# Mutating a minibinder against a Nocardia vinacea NTF2 family protein

The starting design is an 84-residue helical minibinder set against a nuclear transport factor 2 family protein from Nocardia vinacea.

Target sequence: MSSANLDDFISDYFGMWNEADEGKRHAAIEAMWADAAAFHISPAGASFAGVPDIRANIDRVNKQNIQEAGFRFRHVNTVANHDSVALQWEMVDGSDQVVGAGRDFILRGADGRMNAVYMFMGL

Starting design: SKDKLEKILQIAIIKLFAFRLKNEKQLKHLIKRFKEDAEDLPNLSDEEKEVVDELVEIIKESYKNGEDREEIQEKLIEFIKKKQ

Predicted starting complex, target first:
């Protein structure tokens, strides 16, 4: 996995979460998630399996936090280890005040699509 | 039901850890998004609606007292356990 591929992945990942246009967001989700992907959230232990459930969760986060609250996710740091990616993010308001934070551990398949995301909220 | 109370608790914990809780604006946002998700659950009984309101009051009081997320989480868990 080349570093140029990783930079594009990071850009696309945050673009997916931040995109307020439903059509563009859904296209990004279809491009980035594997068909049988899983998304797991700590500490509550919530899980979403398959693109439809993952999309519904991303849509709800986008509606509440991006569209209604005017927040934005921003990249803090990423380290790759073979097909795995350890990514750190912040959610910020219109004054760039941090309103949330977390770290994602992402397992990618050979085609570069995400097979699993483990999100650790509360950093 | 027990399953629904556990889902309400899960929603509360998700919101508690998704957002910073350092000021009144952040508290209001957290509470708003918790209530939205919890009240969207299908077929909530009057008792379950009361549970949502009581969890909101626990969060508000804990914020006023300067308690941290782990302390708040423990109180929410204990409250739900007593309801079961």
């Amino acid at each position: 996995m080349s570093s140029a591929n990783l930079d594009d992945f990071i850009s696309d990942y945050f673009g997916m979460w931040n995109e307020a246009d439903e059509g563009k967001r859904h296209a990004a989700i279809e491009a980035m998630w594997a068909d049988a992907a899983a998304f797991h959230i700590s500490p509550a232990g919530a899980s979403f399996a398959g693109v439809p459930d993952i999309r519904a969760n991303i849509d709800r986060v986008n509606k509440q936090n991006i569209q209604e609250a005017g927040f934005r996710f921003r990249h803090v740091n990423t380290v790759a280890n073979h097909d795995s990616v350890a990514l750190q993010w912040e959610m910020v308001d219109g004054s760039d005040q941090v309103v949330g934070a977390g770290r994602d551990f992402i397992l990618r398949g050979a085609d570069g699509r995400m097979n699993a995301v483990y999100m650790f909220m509360g950093l | 039901s027990k399953d629904k109370l556990e889902k309400i608790l899960q929603i509360a914990i998700i919101k508690l850890f998704a957002f910073r809780l350092k000021n009144e604006k952040q508290l209001k946002h957290l509470i708003k998004r918790f209530k939205e998700d919890a009240e969207d659950l299908p077929n909530l009984s009057d008792e379950e609606k009361e549970v949502v309101d009581e969890l909101v009051e626990i969060i508000k009081e804990s914020y006023k007292n300067g308690e941290d997320r782990e302390e708040i989480q423990e109180k929410l868990i204990e409250f739900i356990k007593k309801k079961q």

The binder's first helix lays I13, I14 and F17 on a patch formed by target P43, A44 and M121. The following loop puts F19 against target N65 and M91, while R20 pairs its backbone with that of target V99. The second helix turns polar side chains toward the target helix bearing R60, Q64 and E68.

Every structure and effect described here is a prediction, with no binding measurements behind it. Each round mutates the incumbent, the best design so far, and is judged against it. Mutated positions always belong to the binder.

## Round 1: R20S+R33N+R69Y

R20 rests on target V98 and V99, R33 hydrogen-bonds to the backbone of target Q64 and forms a salt bridge with target E68, and R69 bonds to the backbone of target G122.

The modelled interface deteriorates. S20 keeps the backbone pairing, N33 bonds to target N65, and binder K32 takes up the E68 salt bridge, but Y69 finds no steady partner. Lost arginine contacts may be the cost, though no single mutation can be blamed.

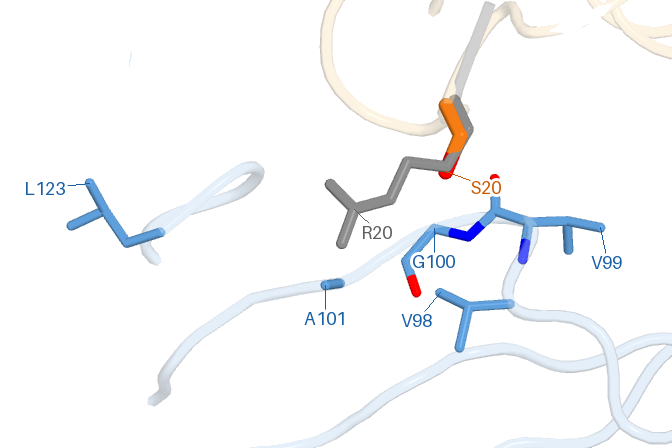
R20S near target V98, V99 and G100, with the old side chain gray, the new one orange and target residues blue. In every panel, a dashed line is a polar contact in that particular model; the text follows the consensus of the predictions, so the two can differ.

## Round 2: I14L

I14, in the first helix, lies against target A44 and M121. With leucine there, the modelled interface holds level. L14 touches the same residues, suggesting that this spot accepts either shape of aliphatic side chain. The incumbent keeps its isoleucine.

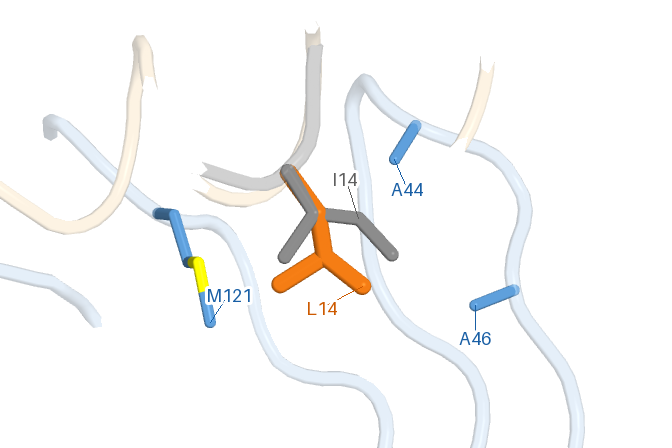
I14L beside target A44, A46 and M121.

## Round 3: F17H+A18L+Q26K

F17 sits on target P43 and M121. A18 only grazes the area around target M91 and M121, and Q26, in the second helix, brushes target Q97 through V99.

The modelled interface deteriorates sharply. H17 retains the old partners, L18 reaches target W89, M91 and M121, and K26 meets target V99. Contacts alone don't explain the drop, although polar histidine and charged lysine may suit these greasy surfaces poorly.

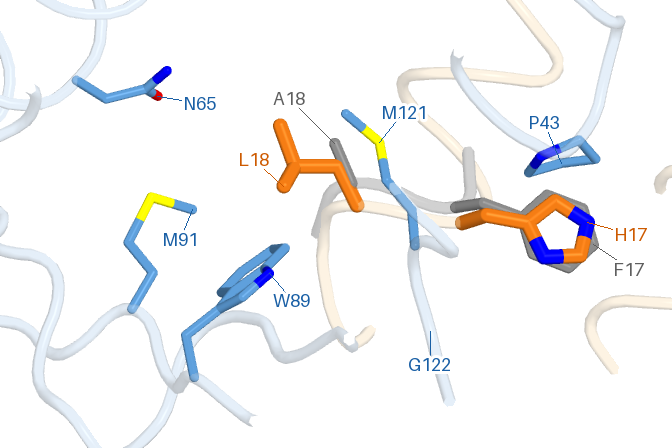
A18L and F17H near target P43, W89, M91 and M121.

## Round 4: Q10E+I14L+R20F

Q10 leans on target A46, I14 on target A44 and M121, and R20 on target V98 and V99.

Together, the mutations leave the modelled interface about where it was. E10 stays on A46, L14 adds target I41, and F20 spreads onto target G100 and A101 with its backbone bond intact. Binder F17 slips off target M121, perhaps offsetting the extra packing.

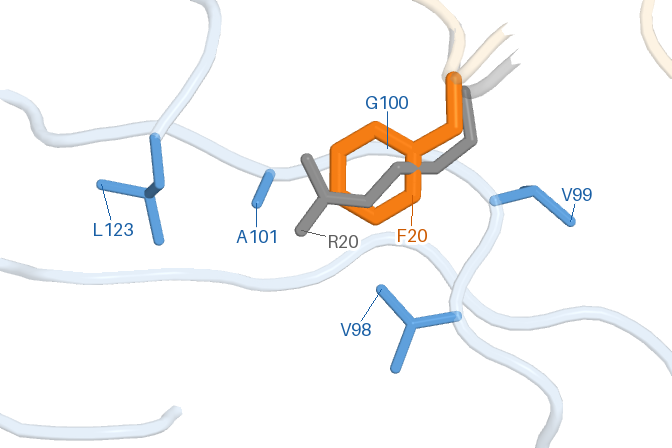
R20F along target V98 through A101.

## Round 5: R20K

This mutation keeps the positive charge on the loop residue that lies along target V98 and V99. The modelled interface is essentially unchanged. Lysine reproduces both the packing and the backbone bond to V99, so arginine's guanidinium group appears dispensable.

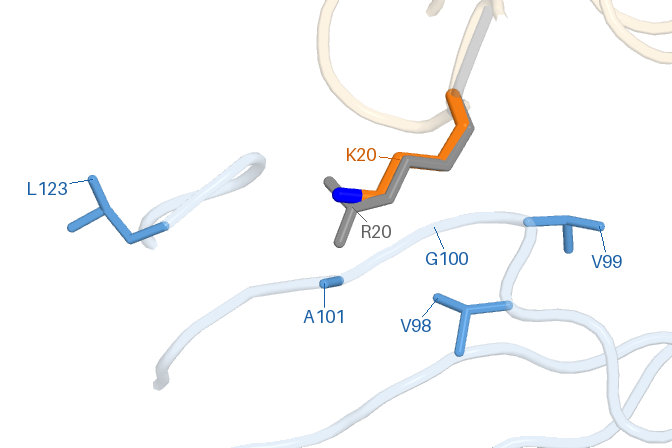
R20K next to target V98 and V99.

## Round 6: D37Y

D37, in the second helix, forms a salt bridge with target R60 and a hydrogen bond with target Q64. Tyrosine makes the modelled interface deteriorate badly, and the binder can no longer be placed with confidence. A bulky neutral ring is probably a poor substitute for a compact carboxylate between these polar partners.

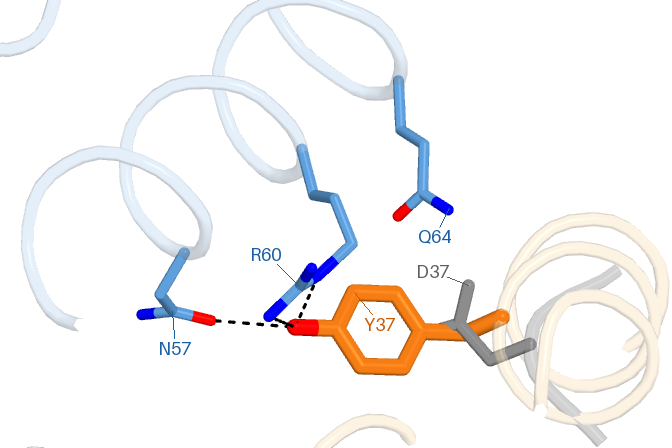
D37Y facing target N57, R60 and Q64.

## Round 7: R20L+R33L+R69Y

The arginines that contact target V98 and V99, Q64 and E68, and G122 respectively all give way to uncharged residues.

A steep deterioration of the modelled interface follows, with no reliable pose to inspect. Leucine cannot supply R33's polar bonds, which may contribute, but the mutations' effects cannot be separated.

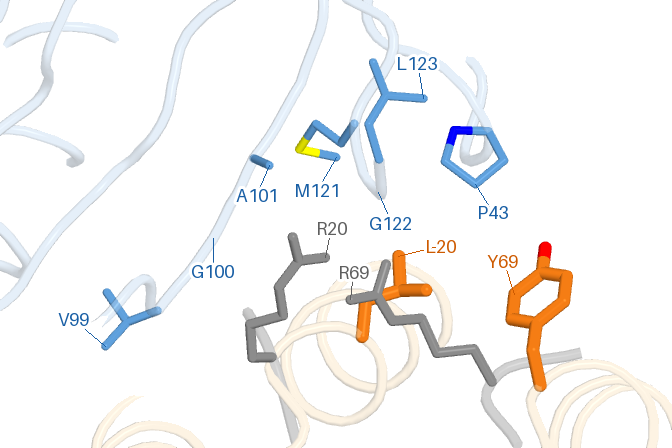
R20L and R69Y, with the variant laid onto the incumbent's pose, near target V99, G100 and G122.

## Round 8: R33L

Here R33, with its bonds to target Q64 and E68, is replaced on its own. The modelled interface deteriorates. L33 still touches Q64 but makes neither bond, and binder F19 loses target N65. This stretch of target helix seems to prefer a polar neighbour.

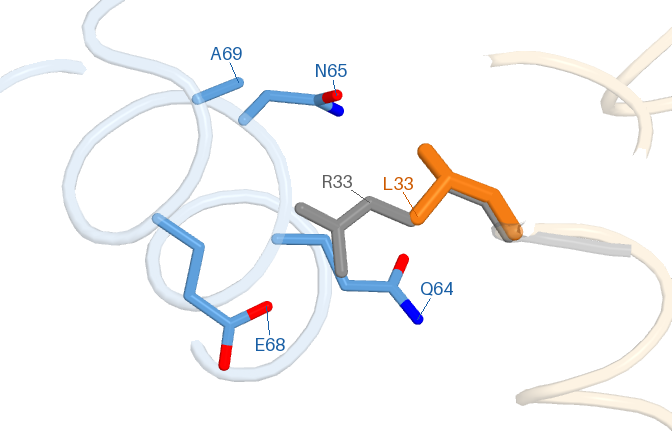
R33L opposite target Q64, N65 and E68.

## Round 9: A18L+R33L+D37I

A18 is in glancing contact near target M91 and M121, while R33 and D37 bond to target R60, Q64 and E68 between them.

The modelled interface deteriorates heavily. L18 reaches target F73, W89, M91 and M121, and binder F19 shifts from target N65 and M91 to F71 and V99. L33 merely rests on Q64, and I37 has no steady contact. The new hydrophobic packing apparently cannot make up for the missing polar bonds.

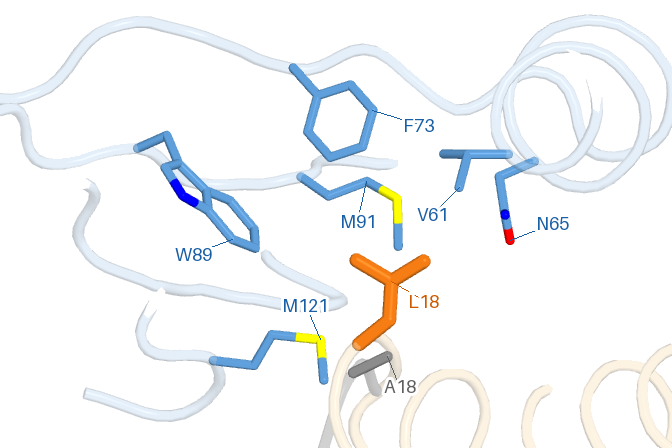
A18L among target F73, W89, M91 and M121.

## Round 10: F17L

F17 covers target P43 and M121 from the first helix. Swapping its ring for leucine causes a large deterioration in the modelled interface.

L17 touches the same residues, but binder I13 leaves target A44 and binder K15 loses its hydrogen bond to target Q64. Phenylalanine's broad, nonpolar face, a good match for proline, may seat the whole helix.

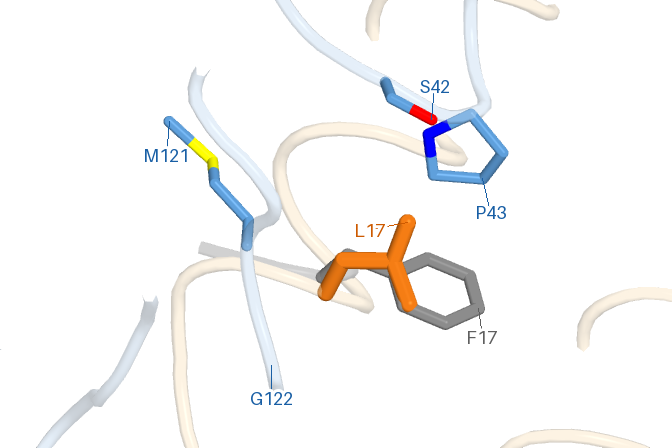
F17L over target P43 and M121.

## Round 11: R20I+N23S+R69H

R20 runs along target V98 and V99, its loop neighbour N23 skims target Q97, and R69 bonds to target G122 from the fourth helix.

The modelled interface neither improves nor deteriorates appreciably. I20 keeps the backbone pairing and adds target G100, while S23 and H69 make no lasting contact. The G122 bond looks expendable, at least in this combination.

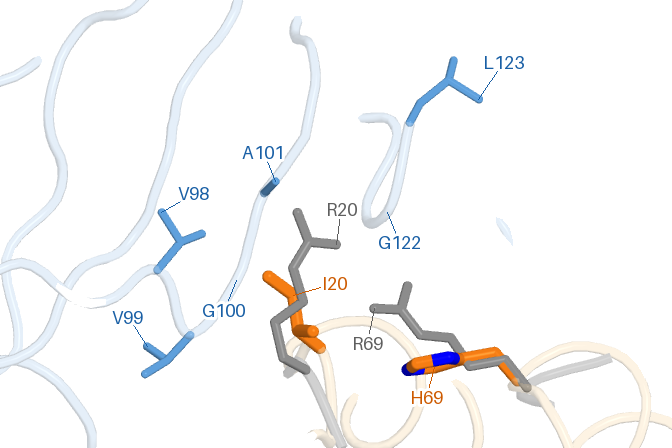
R20I and R69H near target V98, V99, G100 and G122.

## Round 12: I13L+F17L+D37S

I13 and F17 share target P43, also touching target A44 and M121 respectively, and D37 engages target R60 and Q64.

The modelled interface deteriorates severely, leaving no trustworthy pose. F17L was already costly alone and could account for much of this, so little can be inferred about the other mutations.

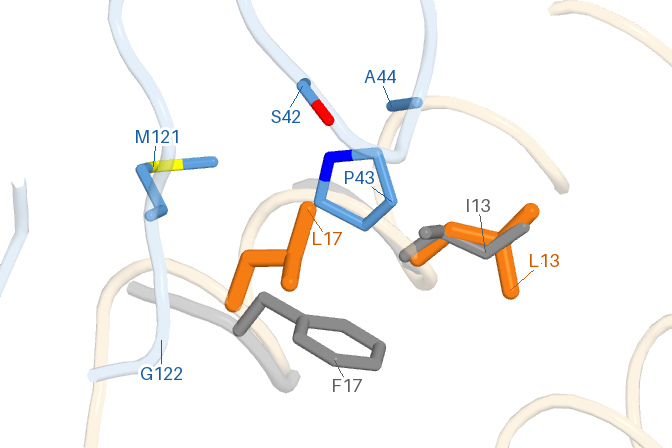
F17L and I13L, with the variant laid onto the incumbent's pose, beside target P43, A44 and M121.

## Round 13: K15R+F19L+R33L

K15 hydrogen-bonds to target Q64, F19 lies against target N65 and M91, and R33 links to target Q64 and E68.

The result is a major deterioration of the modelled interface, and the binder's position becomes uncertain. The drop exceeds that from R33L alone, suggesting a further cost from the altered K15, the missing ring at 19, or both.

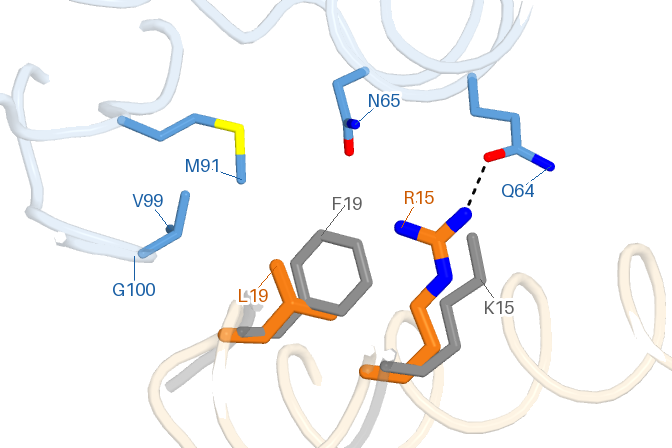
F19L and K15R near target Q64, N65 and M91.

## Round 14: H29W+E36G+D37W

All these positions lie in the second helix. H29 bonds to target N65 and touches target F71, E36 bonds to target Q64, and D37 pairs with target R60 and Q64.

The modelled interface deteriorates drastically, and no convincing placement emerges. Bulky tryptophans may crowd this polar face, and glycine tends to destabilize helices.

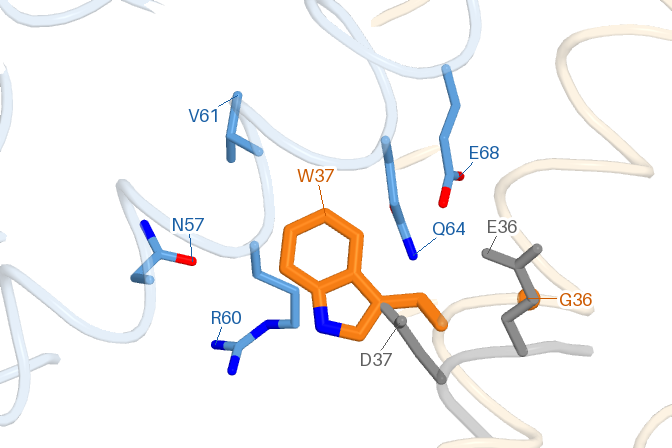
D37W and E36G opposite target R60, Q64 and E68.

## Round 15: A18V

A18, at the end of the first helix, makes only faint contact around target M91 and M121. Valine is a small step up in size, yet the modelled interface deteriorates greatly.

V18 meets M121, but binder I14 loses target A44 and binder K15 loses target Q64. Branching so close to the backbone is awkward in a helix and may nudge it out of position.

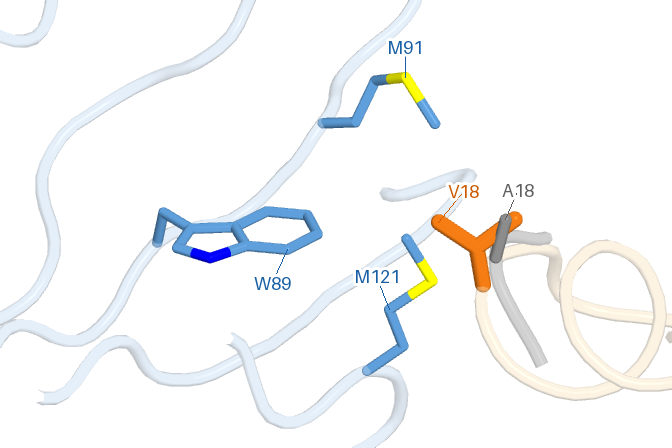
A18V near target W89, M91 and M121.

## Round 16: Q26L

Q26 hovers at the edge of target Q97, V98 and V99. With leucine in its place, the modelled interface improves, and this variant becomes the incumbent.

L26 settles on V99, binder K22 gains a hydrogen bond to the backbone of V98, and binder Q10 reaches target A44. A nonpolar side chain probably suits the valine better than glutamine does. The gain comes even though binder D37 and D40 loosen their hold on target R60.

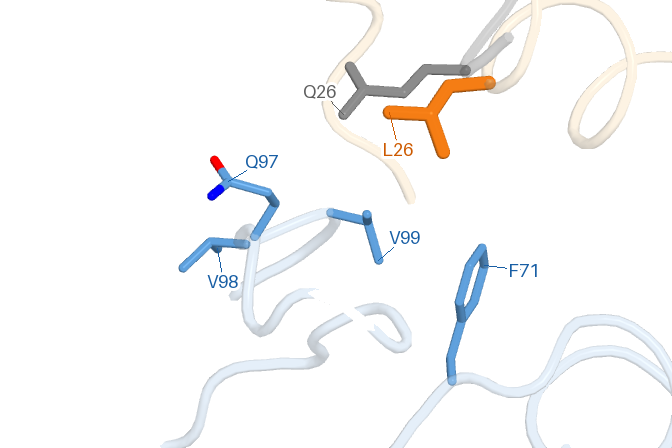
Q26L beside target F71, V98 and V99.

## Round 17: A18M+F19Y+R33N

In the incumbent, now carrying Q26L, A18 still just grazes target M91 and M121, F19 rests on target N65 and M91, and R33 bonds to target Q64 and E68.

The modelled interface improves, and all these mutations are carried forward. M18 lies against M121, and Y19 keeps the ring's packing while adding a hydrogen bond to N65. N33 touches Q64, as binder K32 and E36 form salt bridges with target E68 and K63 respectively.

Unbranched, flexible methionine may fit where valine and leucine struggle, and K32 may cover for the lost arginine. Still, R33N also appears in the unsuccessful first round, and no mutation here can claim the credit alone.

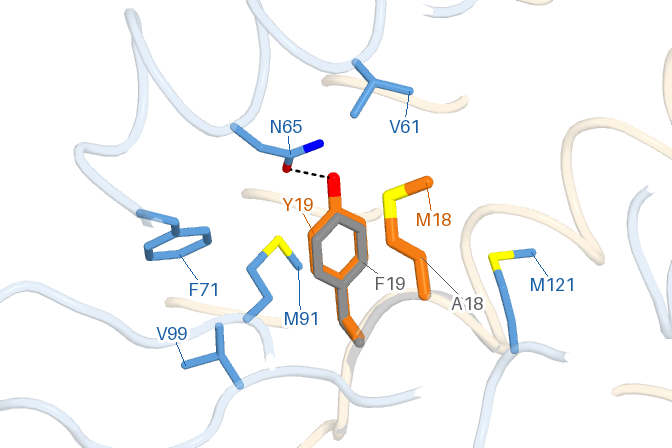
F19Y and A18M near target N65, M91 and M121.

## The resulting design

The best design overall is the start plus A18M+F19Y+Q26L+R33N. Its modelled interface improves on the original and is predicted with confidence.

Final sequence: SKDKLEKILQIAIIKLFMYRLKNEKLLKHLIKNFKEDAEDLPNLSDEEKEVVDELVEIIKESYKNGEDREEIQEKLIEFIKKKQ

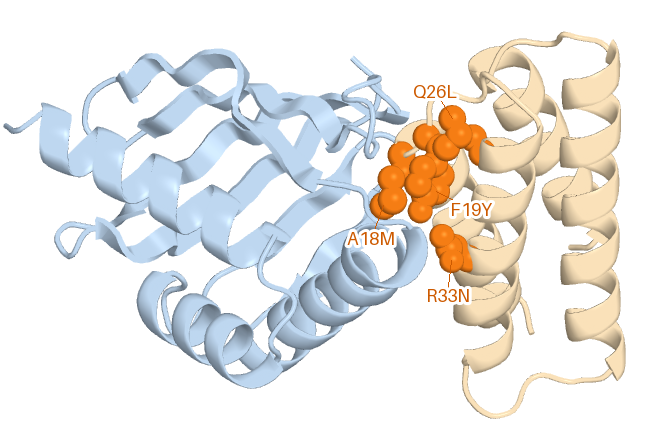
The whole final complex, with the target pale blue, the binder pale orange and side chains that differ from the start shown as orange spheres.

## What this target wants

The predictions favor a hydrophobic first helix over target P43, A44 and M121. On the binder, that means keeping I13, using isoleucine or leucine at 14, and retaining phenylalanine at 17. Position 18 does well with alanine or, in the final combination, methionine.

Both better-performing choices at binder position 19 are aromatic, with tyrosine also bonding to target N65. Position 20 accepts varied side chains while its backbone pairs with target V99. Leucine at 26, against that same valine, is the only mutation that improves the modelled interface by itself.

Facing the target helix from R60 to E68, the predictions favor polar binder residues: K15, H29, K32, E36, D37, and arginine or, in the final combination, asparagine at 33. They argue against leucine at 17 or 33, branched side chains at 18, and bulky aromatics at 37. Extra hydrophobic contact looks most useful where the target is itself nonpolar and the existing fit is preserved.